Mutations in a minibinder designed against archaeal ribosomal protein S15

Target, 30S ribosomal protein S15: MHLSETDFRKESLDWVSLSTKEIEDKIIELRKAGTPPSQIGMILRDKWGIPSTKRVLNEKITEILEKHDLSPDLPEELRRLLEKARKIRKHLEEHPSDKKNRRNFQLLQSKIKRLAKYYKKKGTLDEDWSYRRYIYG

Starting binder, 76 residues: SEDERIFEEKLEKIVKILRDNGISEEDIREFIRVARERFEAGLKPARSLMQALLNLVPKIEDDEVFNEAMDVIEAN

Computed backbone of the complex, before any changes:
Amino acid sequence: MHLSETDFRKESLDWVSLSTKEIEDKIIELRKAGTPPSQIGMILRDKWGIPSTKRVLNEKITEILEKHDLSPDLPEELRRLLEKARKIRKHLEEHPSDKKNRRNFQLLQSKIKRLAKYYKKKGTLDEDWSYRRYIYG
Amino acid sequence: SEDERIFEEKLEKIVKILRDNGISEEDIREFIRVARERFEAGLKPARSLMQALLNLVPKIEDDEVFNEAMDVIEAN
């Protein structure tokens, strides 16, 4: 289309000619086709040159998947620990001097890390899966 | 069966770890009850033991105890 290599607004539009909605729809399509969430970002970069959904869409891939009910199926035992950790983190944001729950949160994070290591070894979780995205994302 | 043998062997090892590290006999009995319940419901040994161990998490404050039990679950 435009042949000149002018500023970021012109040439990036041919690759990012996809609107924010179209990029989001592509993420959804990939996920529904069975693509693991960790691979979706890689595919977006490799095939469409999209460096980061947070930069382009102001949302992480995991956030987009969550609002469309497309979050990965986590082993139930891991999911329960993650949900508990997220609740404690939110509580600590409101009550930062709660030493008991701060200790509970630290202990829970340690157990989540160990359990995630086990599932990564089994192949149930991608090697680049991070519990922090779930808890803080 | 092979799964029953593996389950019982690992259950014994984890119980010893819990007992040696001060987990009460009452909590150990509950761990055993849950592990057996899950195994009899059809879960594999590792899954059954893991679910039972995770119910005990509020009582396991020493990360090394949890990690040692997980090492038993993971072992061949």
């Amino acid at each position: 289309m435009h042949l000149s290599e002018t500023d970021f607004r012109k040439e990036s539009l041919d690759w990012v000619s996809l609107s924010t909605k179209e990029i989001e729809d592509k993420i959804i399509e990939l996920r529904k086709a069975g693509t693991p969430p960790s691979q979706i970002g890689m595919i977006l970069r490799d095939k469409w040159g999209i460096p980061s959904t947070k930069r382009v869409l102001n949302e992480k891939i995991t956030e987009i998947l969550e609002k469309h009910d497309l979050s990965p199926d986590l082993p139930e035992e891991l999911r329960r620990l993650l949900e508990k950790a997220r609740k404690i983190r939110k509580h600590l944001e409101e009550h930062p001097s709660d030493k008991k729950n701060r200790r509970n949160f630290q202990l829970l994070q340690s157990k989540i890390k160990r359990l995630a290591k086990y599932y990564k070894k089994k192949g149930t979780l991608d090697e680049d899966w991070s519990y922090r995205r779930y808890i803080y994302g | 069966s092979e799964d029953e043998r593996i389950f019982e062997e690992k259950l014994e090892k984890i119980v010893k770890i819990l007992r040696d590290n001060g987990i009460s006999e009452e909590d150990i009995r509950e761990f055993i009850r849950v592990a057996r319940e899950r195994f009899e419901a059809g879960l594999k040994p590792a899954r059954s033991l893991m679910q039972a161990l995770l119910n005990l998490v509020p009582k396991i404050e020493d990360d090394e105890v949890f990690n040692e039990a997980m090492d038993v679950i993971e072992a061949n």

The site is a helical surface of the target where L81, L115, Y118 and Y119 lie among charged residues, including acidic E77 and basic R80, K111, R114 and K121. The starting binder meets it with helix 3, helix 4 and the loop between them. All structures and effects described here are predictions from a model, and none has been checked by experiment. Each variant is compared with the parent sequence, the highest-ranking design up to that point.

The first variant combines E9R and P58D. Binder E9, in helix 1, has no lasting contact with the target, while P58, in helix 3, only grazes target K84. The variant ranks higher and becomes the parent sequence. D58 forms a salt bridge with K84, and R9 stays out of the interface. The new charge pair is a plausible cause, although the two mutations are not tested separately.

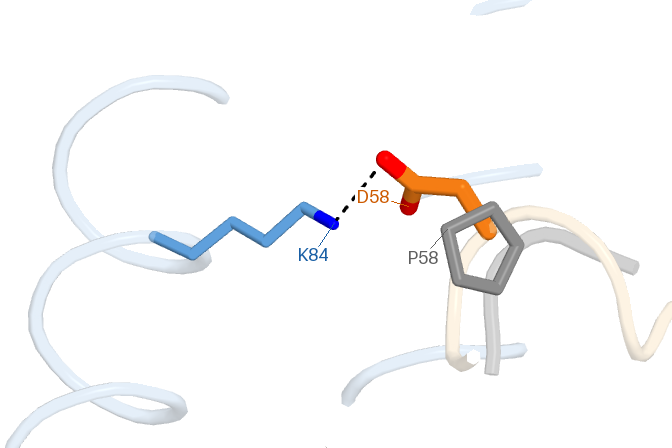
P58D beside target K84, with the old side chain in gray, the new one in orange and the target residue in blue. Only one of the repeated predictions is pictured each time, with dashes for its possible hydrogen bonds; the discussion ignores those that don't recur across predictions.

Next come E8I, at a helix 1 position away from the interface, and I60M, in the loop, where the isoleucine makes a backbone hydrogen bond to target K111. Computed binding goes up sharply, and both mutations are carried forward. I8 makes no steady contact, but M60 packs against K111. Binder L54 and N55 gain contacts with target R80, while binder D63 loses its salt bridge to K111. Flexible methionine may fit well along the hydrocarbon part of the lysine, though I8 could also contribute.

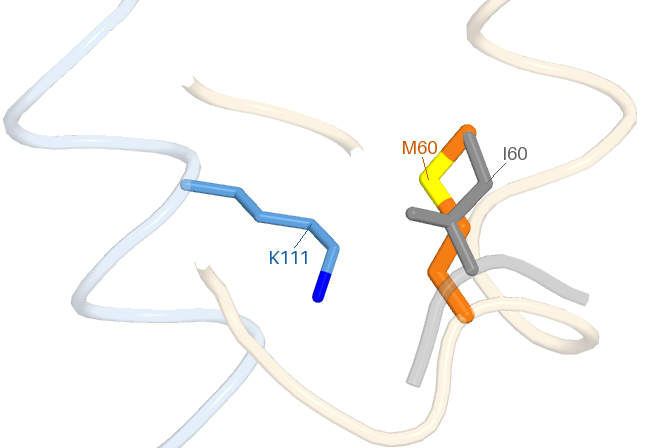
I60M with target K111.

E12I changes another helix 1 residue that does not engage the target, and V57H replaces a helix 3 valine lying against target K84 and K111. This pair is predicted to be strongly deleterious. The binder shifts, with H57 touching K111 but not K84. Binder F66 reaches target L115, but L54 leaves target R80 and L81, and N55 loses its hydrogen bond to R80. This loosening of helix 3 may explain the drop, which cannot be assigned to either mutation alone.

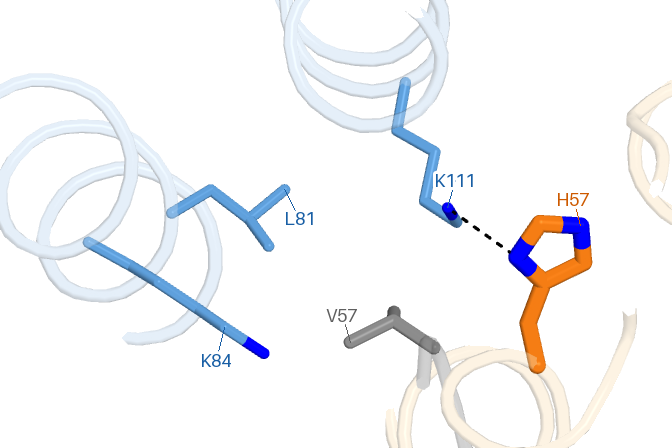
V57H with target L81, K84 and K111.

The fourth variant carries Q51N and F66Q. Binder Q51, in helix 3, rests on target E77 and hydrogen bonds to it, and F66, in helix 4, lies against target K111 and R114. It ranks far lower. In a shifted pose, N51 has no stable partner, while Q66 hydrogen bonds to R114 but leaves K111. Binder M50 also loses target Y118, and L54 loses R80 and L81. The new polar contacts probably fail to repay the lost packing.

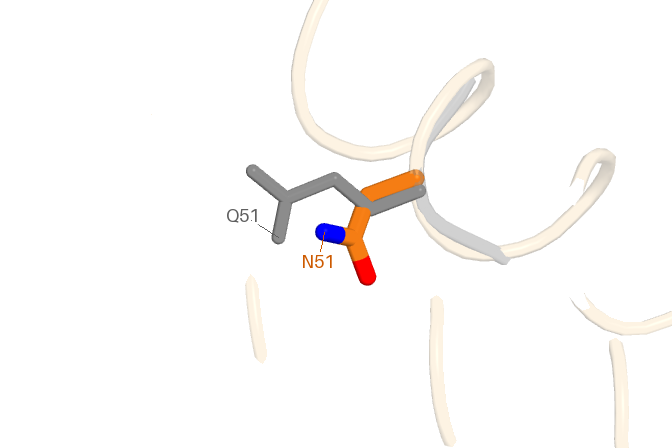
Q51N, with the old binder superimposed on the new pose and no target residue near enough to draw.

M50E alters a helix 3 methionine nestled among target E77, L115, Y118 and Y119. It comes with D63N, at a helix 4 aspartate that hydrogen bonds to target S110. Computed binding goes down steeply, and no reliable pose emerges. A carboxylate at position 50 would face both a largely nonpolar patch and the like charge of E77, which makes it the likelier culprit.

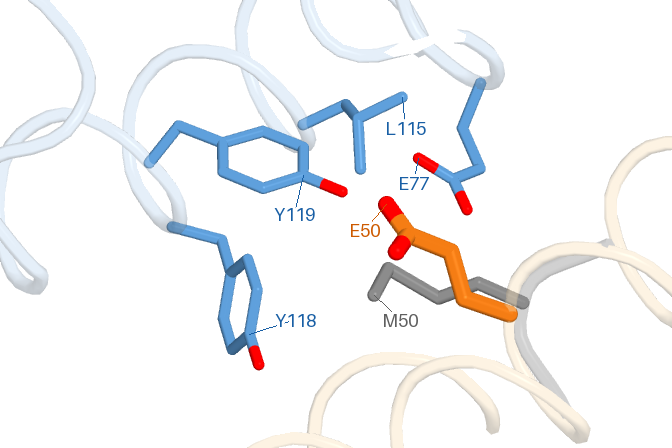
M50E, overlaid on the parent's pose, with target E77, L115, Y118 and Y119.

Q51N is then paired with L54G. In the parent sequence, Q51 bonds to target E77, and L54, in helix 3, covers target E77, R80 and L81. The result ranks much lower. N51 hydrogen bonds to target E76 instead, and G54 only brushes R80. Binder M60 loses its packing on target K111, and binder E74 its salt bridge to target K121. Glycine removes a large nonpolar surface and tends to destabilize helices, and either effect could contribute.

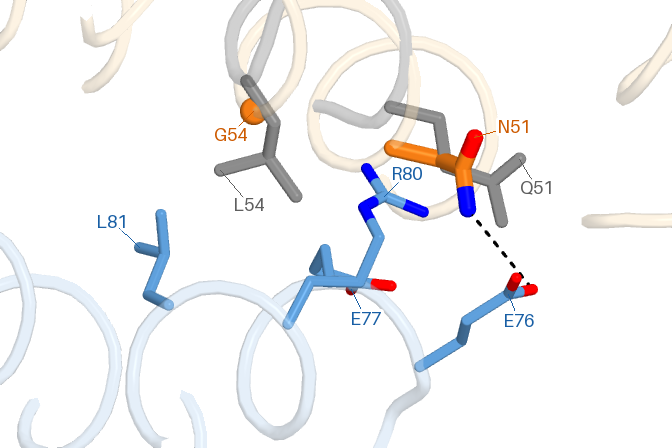
Q51N and L54G with target E76, E77, R80 and L81.

The seventh variant joins F31L, at a helix 2 position with no steady target contact, to V57H, at the valine that touches target K84 and K111. The combination is predicted to be beneficial and becomes the parent sequence. L31 stays out of the interface, but the pose shifts. H57 packs against target S110, K111 and R114, hydrogen bonds to S110 and makes a backbone hydrogen bond with R114. Binder R47 gains a salt bridge to target E76, L54 trades E77 and R80 for K111, and M50 leaves Y118.

Since V57H ranks far lower alongside E12I, histidine here is not enough in itself. Its effect seems to depend on the accompanying mutation and the resulting pose. F31L might alter the binder's internal packing, but the contacts do not establish this.

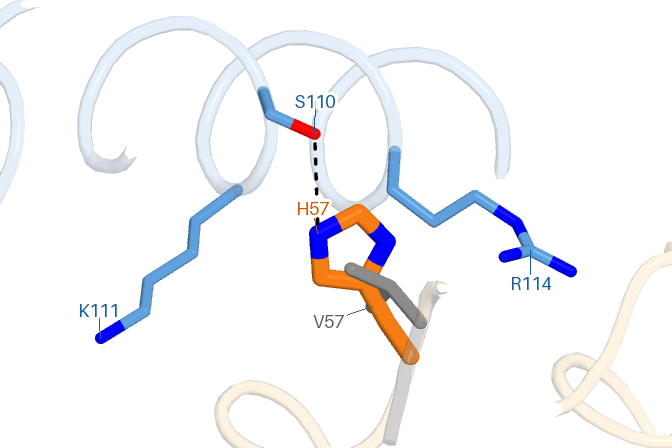
V57H with target S110, K111 and R114, the old binder superimposed on the new pose.

In the current pose, binder N55, in helix 3, hydrogen bonds to target K111, and loop residue E61 grazes target R114. Mutating them together, as N55D and E61P, is predicted to be neutral, so the parent sequence stays. D55 forms a salt bridge with K111, and P61 remains at the fringe of R114. Exchanging a hydrogen bond for a charge pair may gain little, because charged groups must give up favorable contacts with water.

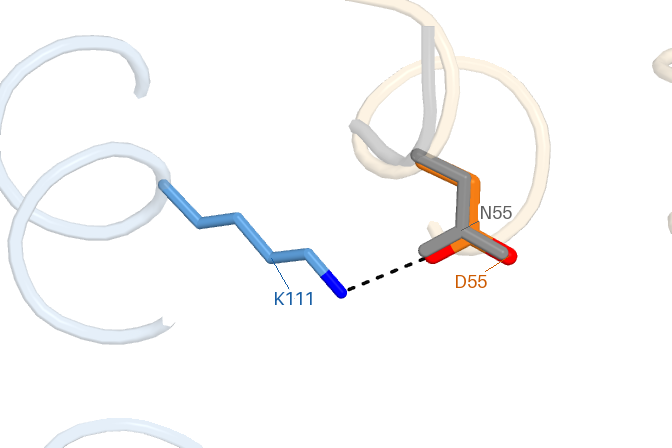
N55D with target K111.

Q51A removes the amide that bonds to target E77, and E74I replaces a helix 4 glutamate resting on target Y118. The variant ranks well below the parent sequence, with no dependable pose. Alanine cannot supply the side-chain hydrogen bond, and branched isoleucine may fit poorly against the tyrosine. Their separate effects are unresolved.

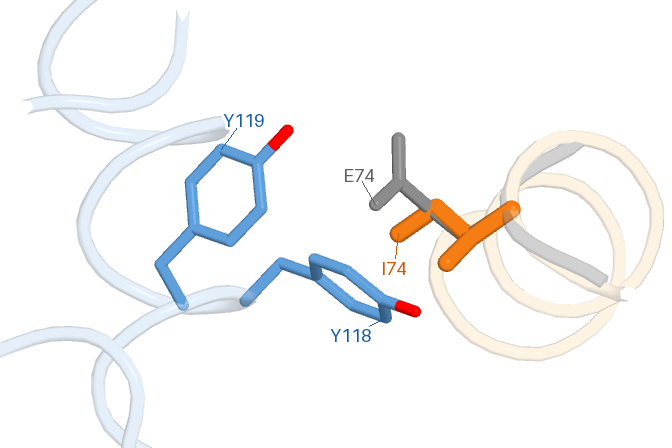
E74I, overlaid on the parent's pose, with target Y118 and Y119.

The tenth variant makes R47M and L54I in helix 3. Binder R47 forms salt bridges with target E76 and E77, though it also lies near the like charge of R80, and L54 now packs against target K111 and L115. A large fall in computed binding follows, and the binder cannot be placed with confidence. Methionine has no charge to offer the acidic pair, and isoleucine branches closer to the backbone than leucine, which may spoil the fit.

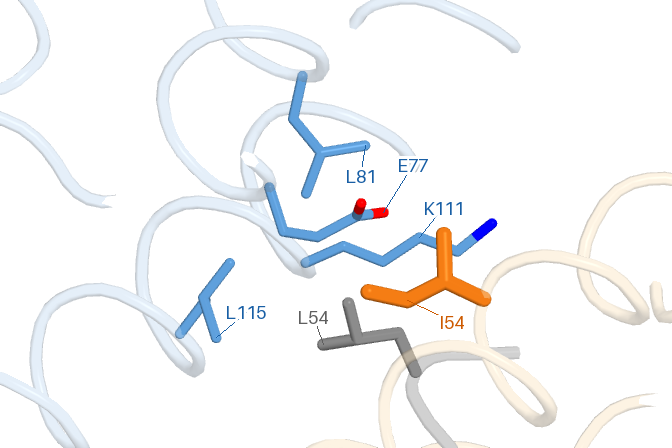
L54I with target E77, L81, K111 and L115.

M50Y and D71V are introduced together. Binder M50 lies against target E77 and L115, while D71, in helix 4, hydrogen bonds to target Y118 and forms a salt bridge with K122. Their joint effect is predicted to be highly deleterious. Y50 keeps E77 but loses L115, and V71 hardly reaches Y118. Binder E74 takes over the bonds to Y118 and K122, but R47 loses E76 and Q51 loses its hydrogen bond to E77. The rigid tyrosine ring may disturb these helix 3 neighbors.

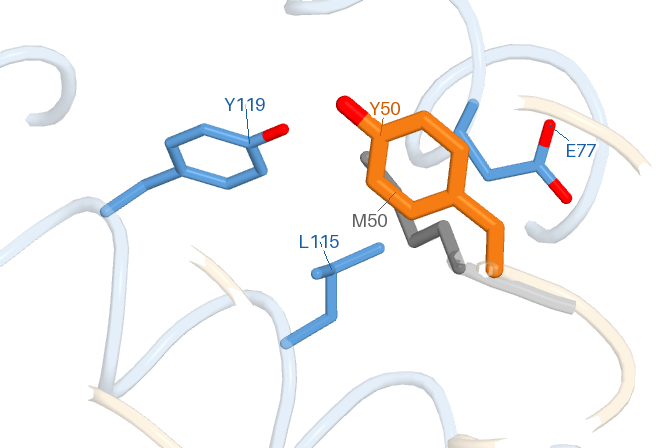
M50Y with target E77, L115 and Y119.

Another variant combines Q51E, at the glutamine bonded to target E77, with D63L, at an aspartate that now forms salt bridges with target R114 and K117. It ranks far lower and yields no trustworthy pose. Both mutations look electrostatically unfavorable, since E51 would set one acid against another and L63 would deprive the basic residues of a partner.

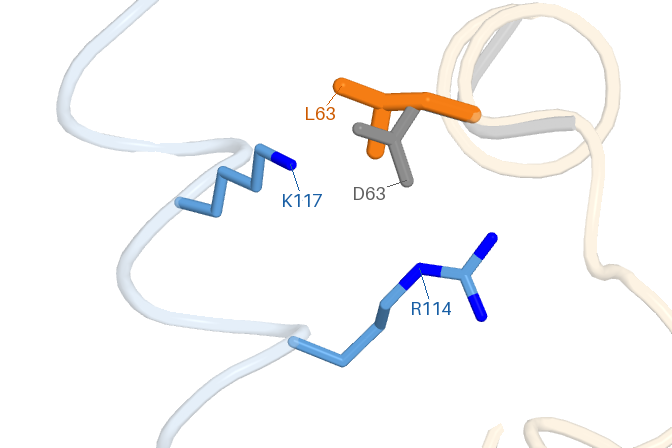
D63L, overlaid on the parent's pose, with target R114 and K117.

D63E lengthens that same aspartate, the partner of target R114 and K117, while F66E replaces the ring lying against R114. Computed binding drops heavily. The binder adopts a different pose in which neither glutamate holds a steady contact. Negative charge alone therefore seems insufficient for this basic patch, where side-chain length or aromatic packing may also matter.

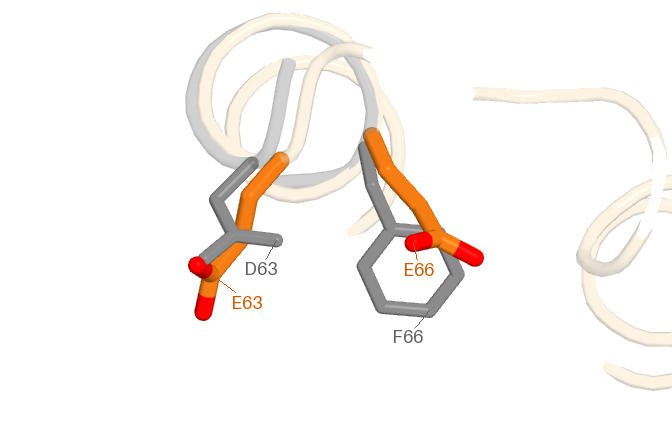
D63E and F66E, with the old binder superimposed on the new pose and no target residue close enough to show.

R47K and H57Q change the arginine paired with target E76 and E77 and the histidine set against target S110, K111 and R114. The variant ranks much lower, and its placement is uncertain. Lysine keeps the charge and glutamine can still hydrogen bond, so the loss may reflect a need for the broad guanidinium group, the flat imidazole ring or both.

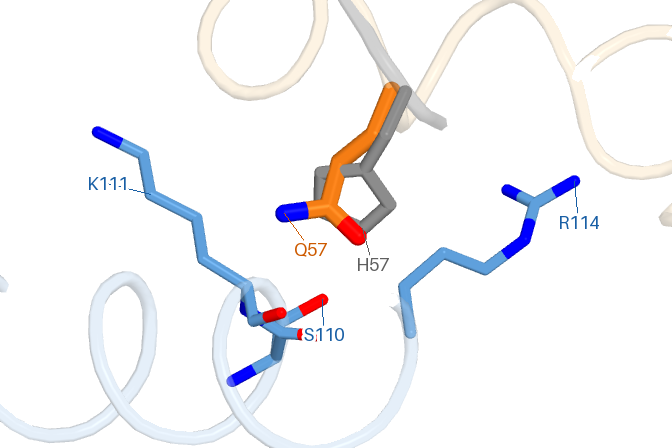
H57Q, overlaid on the parent's pose, with target S110, K111 and R114.

N55R and E61Y replace the asparagine bonded to target K111 and the loop glutamate at the edge of target R114. Here computed binding goes down. R55 finds no steady partner, and Y61 only skims R114. Asparagine and aspartate at position 55 can both accept a hydrogen bond from lysine, whereas arginine cannot and brings a like charge, which may account for the decline.

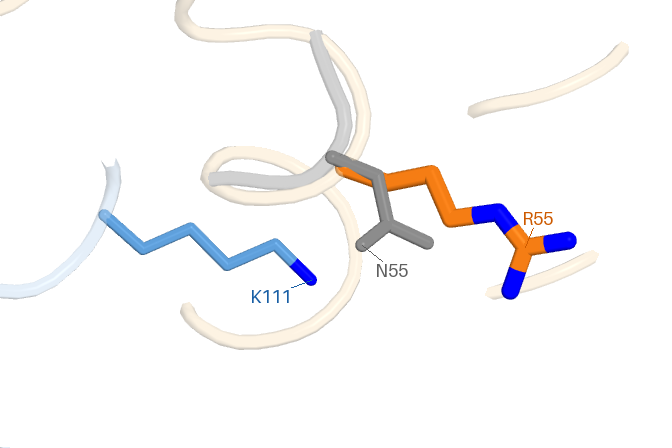
N55R with target K111.

The sixteenth variant pairs L54I with M70W. Binder L54 contacts target K111 and L115, and M70, in helix 4, contacts L115 and Y118. The pair is predicted to be strongly deleterious, leaving no well-defined pose. Both mutations keep nonpolar character but change shape around L115, and tryptophan may be too bulky. Both variants containing L54I rank far lower, although neither isolates it.

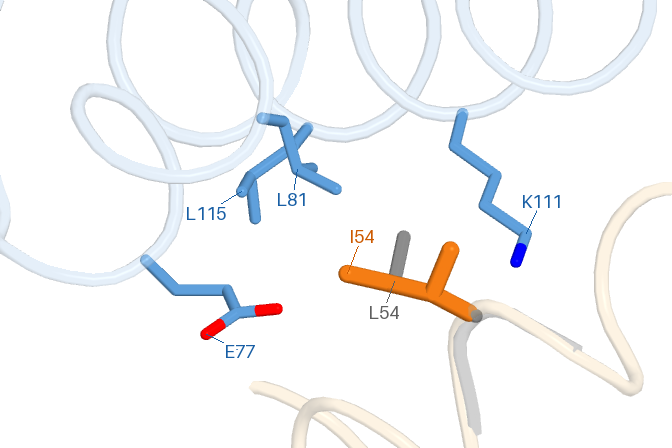
L54I, overlaid on the parent's pose, with target E77, L81, K111 and L115.

The best design overall is the seventh variant, carrying E8I, E9R, F31L, V57H, P58D and I60M. It ranks far higher than the starting binder, and its interface is predicted with confidence. The early salt bridge from binder D58 to target K84 is not among its contacts.

Final binder: SEDERIFIRKLEKIVKILRDNGISEEDIRELIRVARERFEAGLKPARSLMQALLNLHDKMEDDEVFNEAMDVIEAN

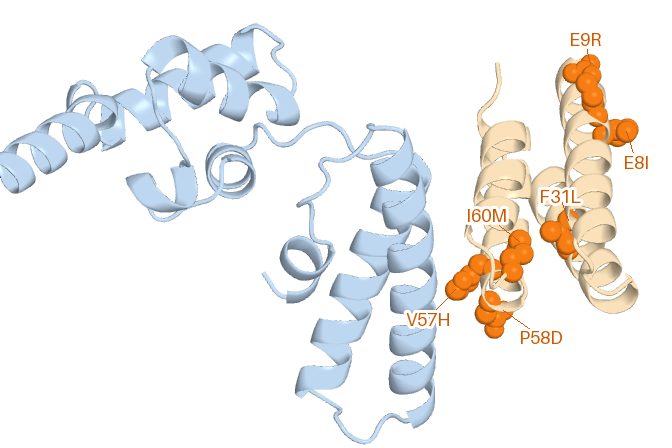
The final complex, with the target in pale blue, the binder in pale orange and side chains that differ from the start as orange spheres.

For this target, the predictions favor a nonpolar center with matched polar groups around it. Binder M50, L54 and M70 cover target L115, with M70, N67 and E74 lying against Y118. At the acidic edge, binder R47 pairs with target E76 and E77, and Q51 hydrogen bonds to E77. On the basic side, the favored arrangement has a hydrogen bond acceptor, asparagine or aspartate, at binder position 55 facing K111, and aspartates at 63 and 71 facing R114, K117 and K122. Binder F66 packs against R114, M60 makes a backbone hydrogen bond with it, and H57, in the background containing L31, fits against S110, K111 and R114.

The predictions disfavor charge, glycine, bulky rings or branching near the backbone in the nonpolar center, as well as loss of the ring at position 66 and like charges facing target E77 or K111. Even conservative replacements at binder positions 47, 51 and 63 occur only in much lower-ranking variants. Because every variant changes two residues, these preferences are inferences from paired mutations.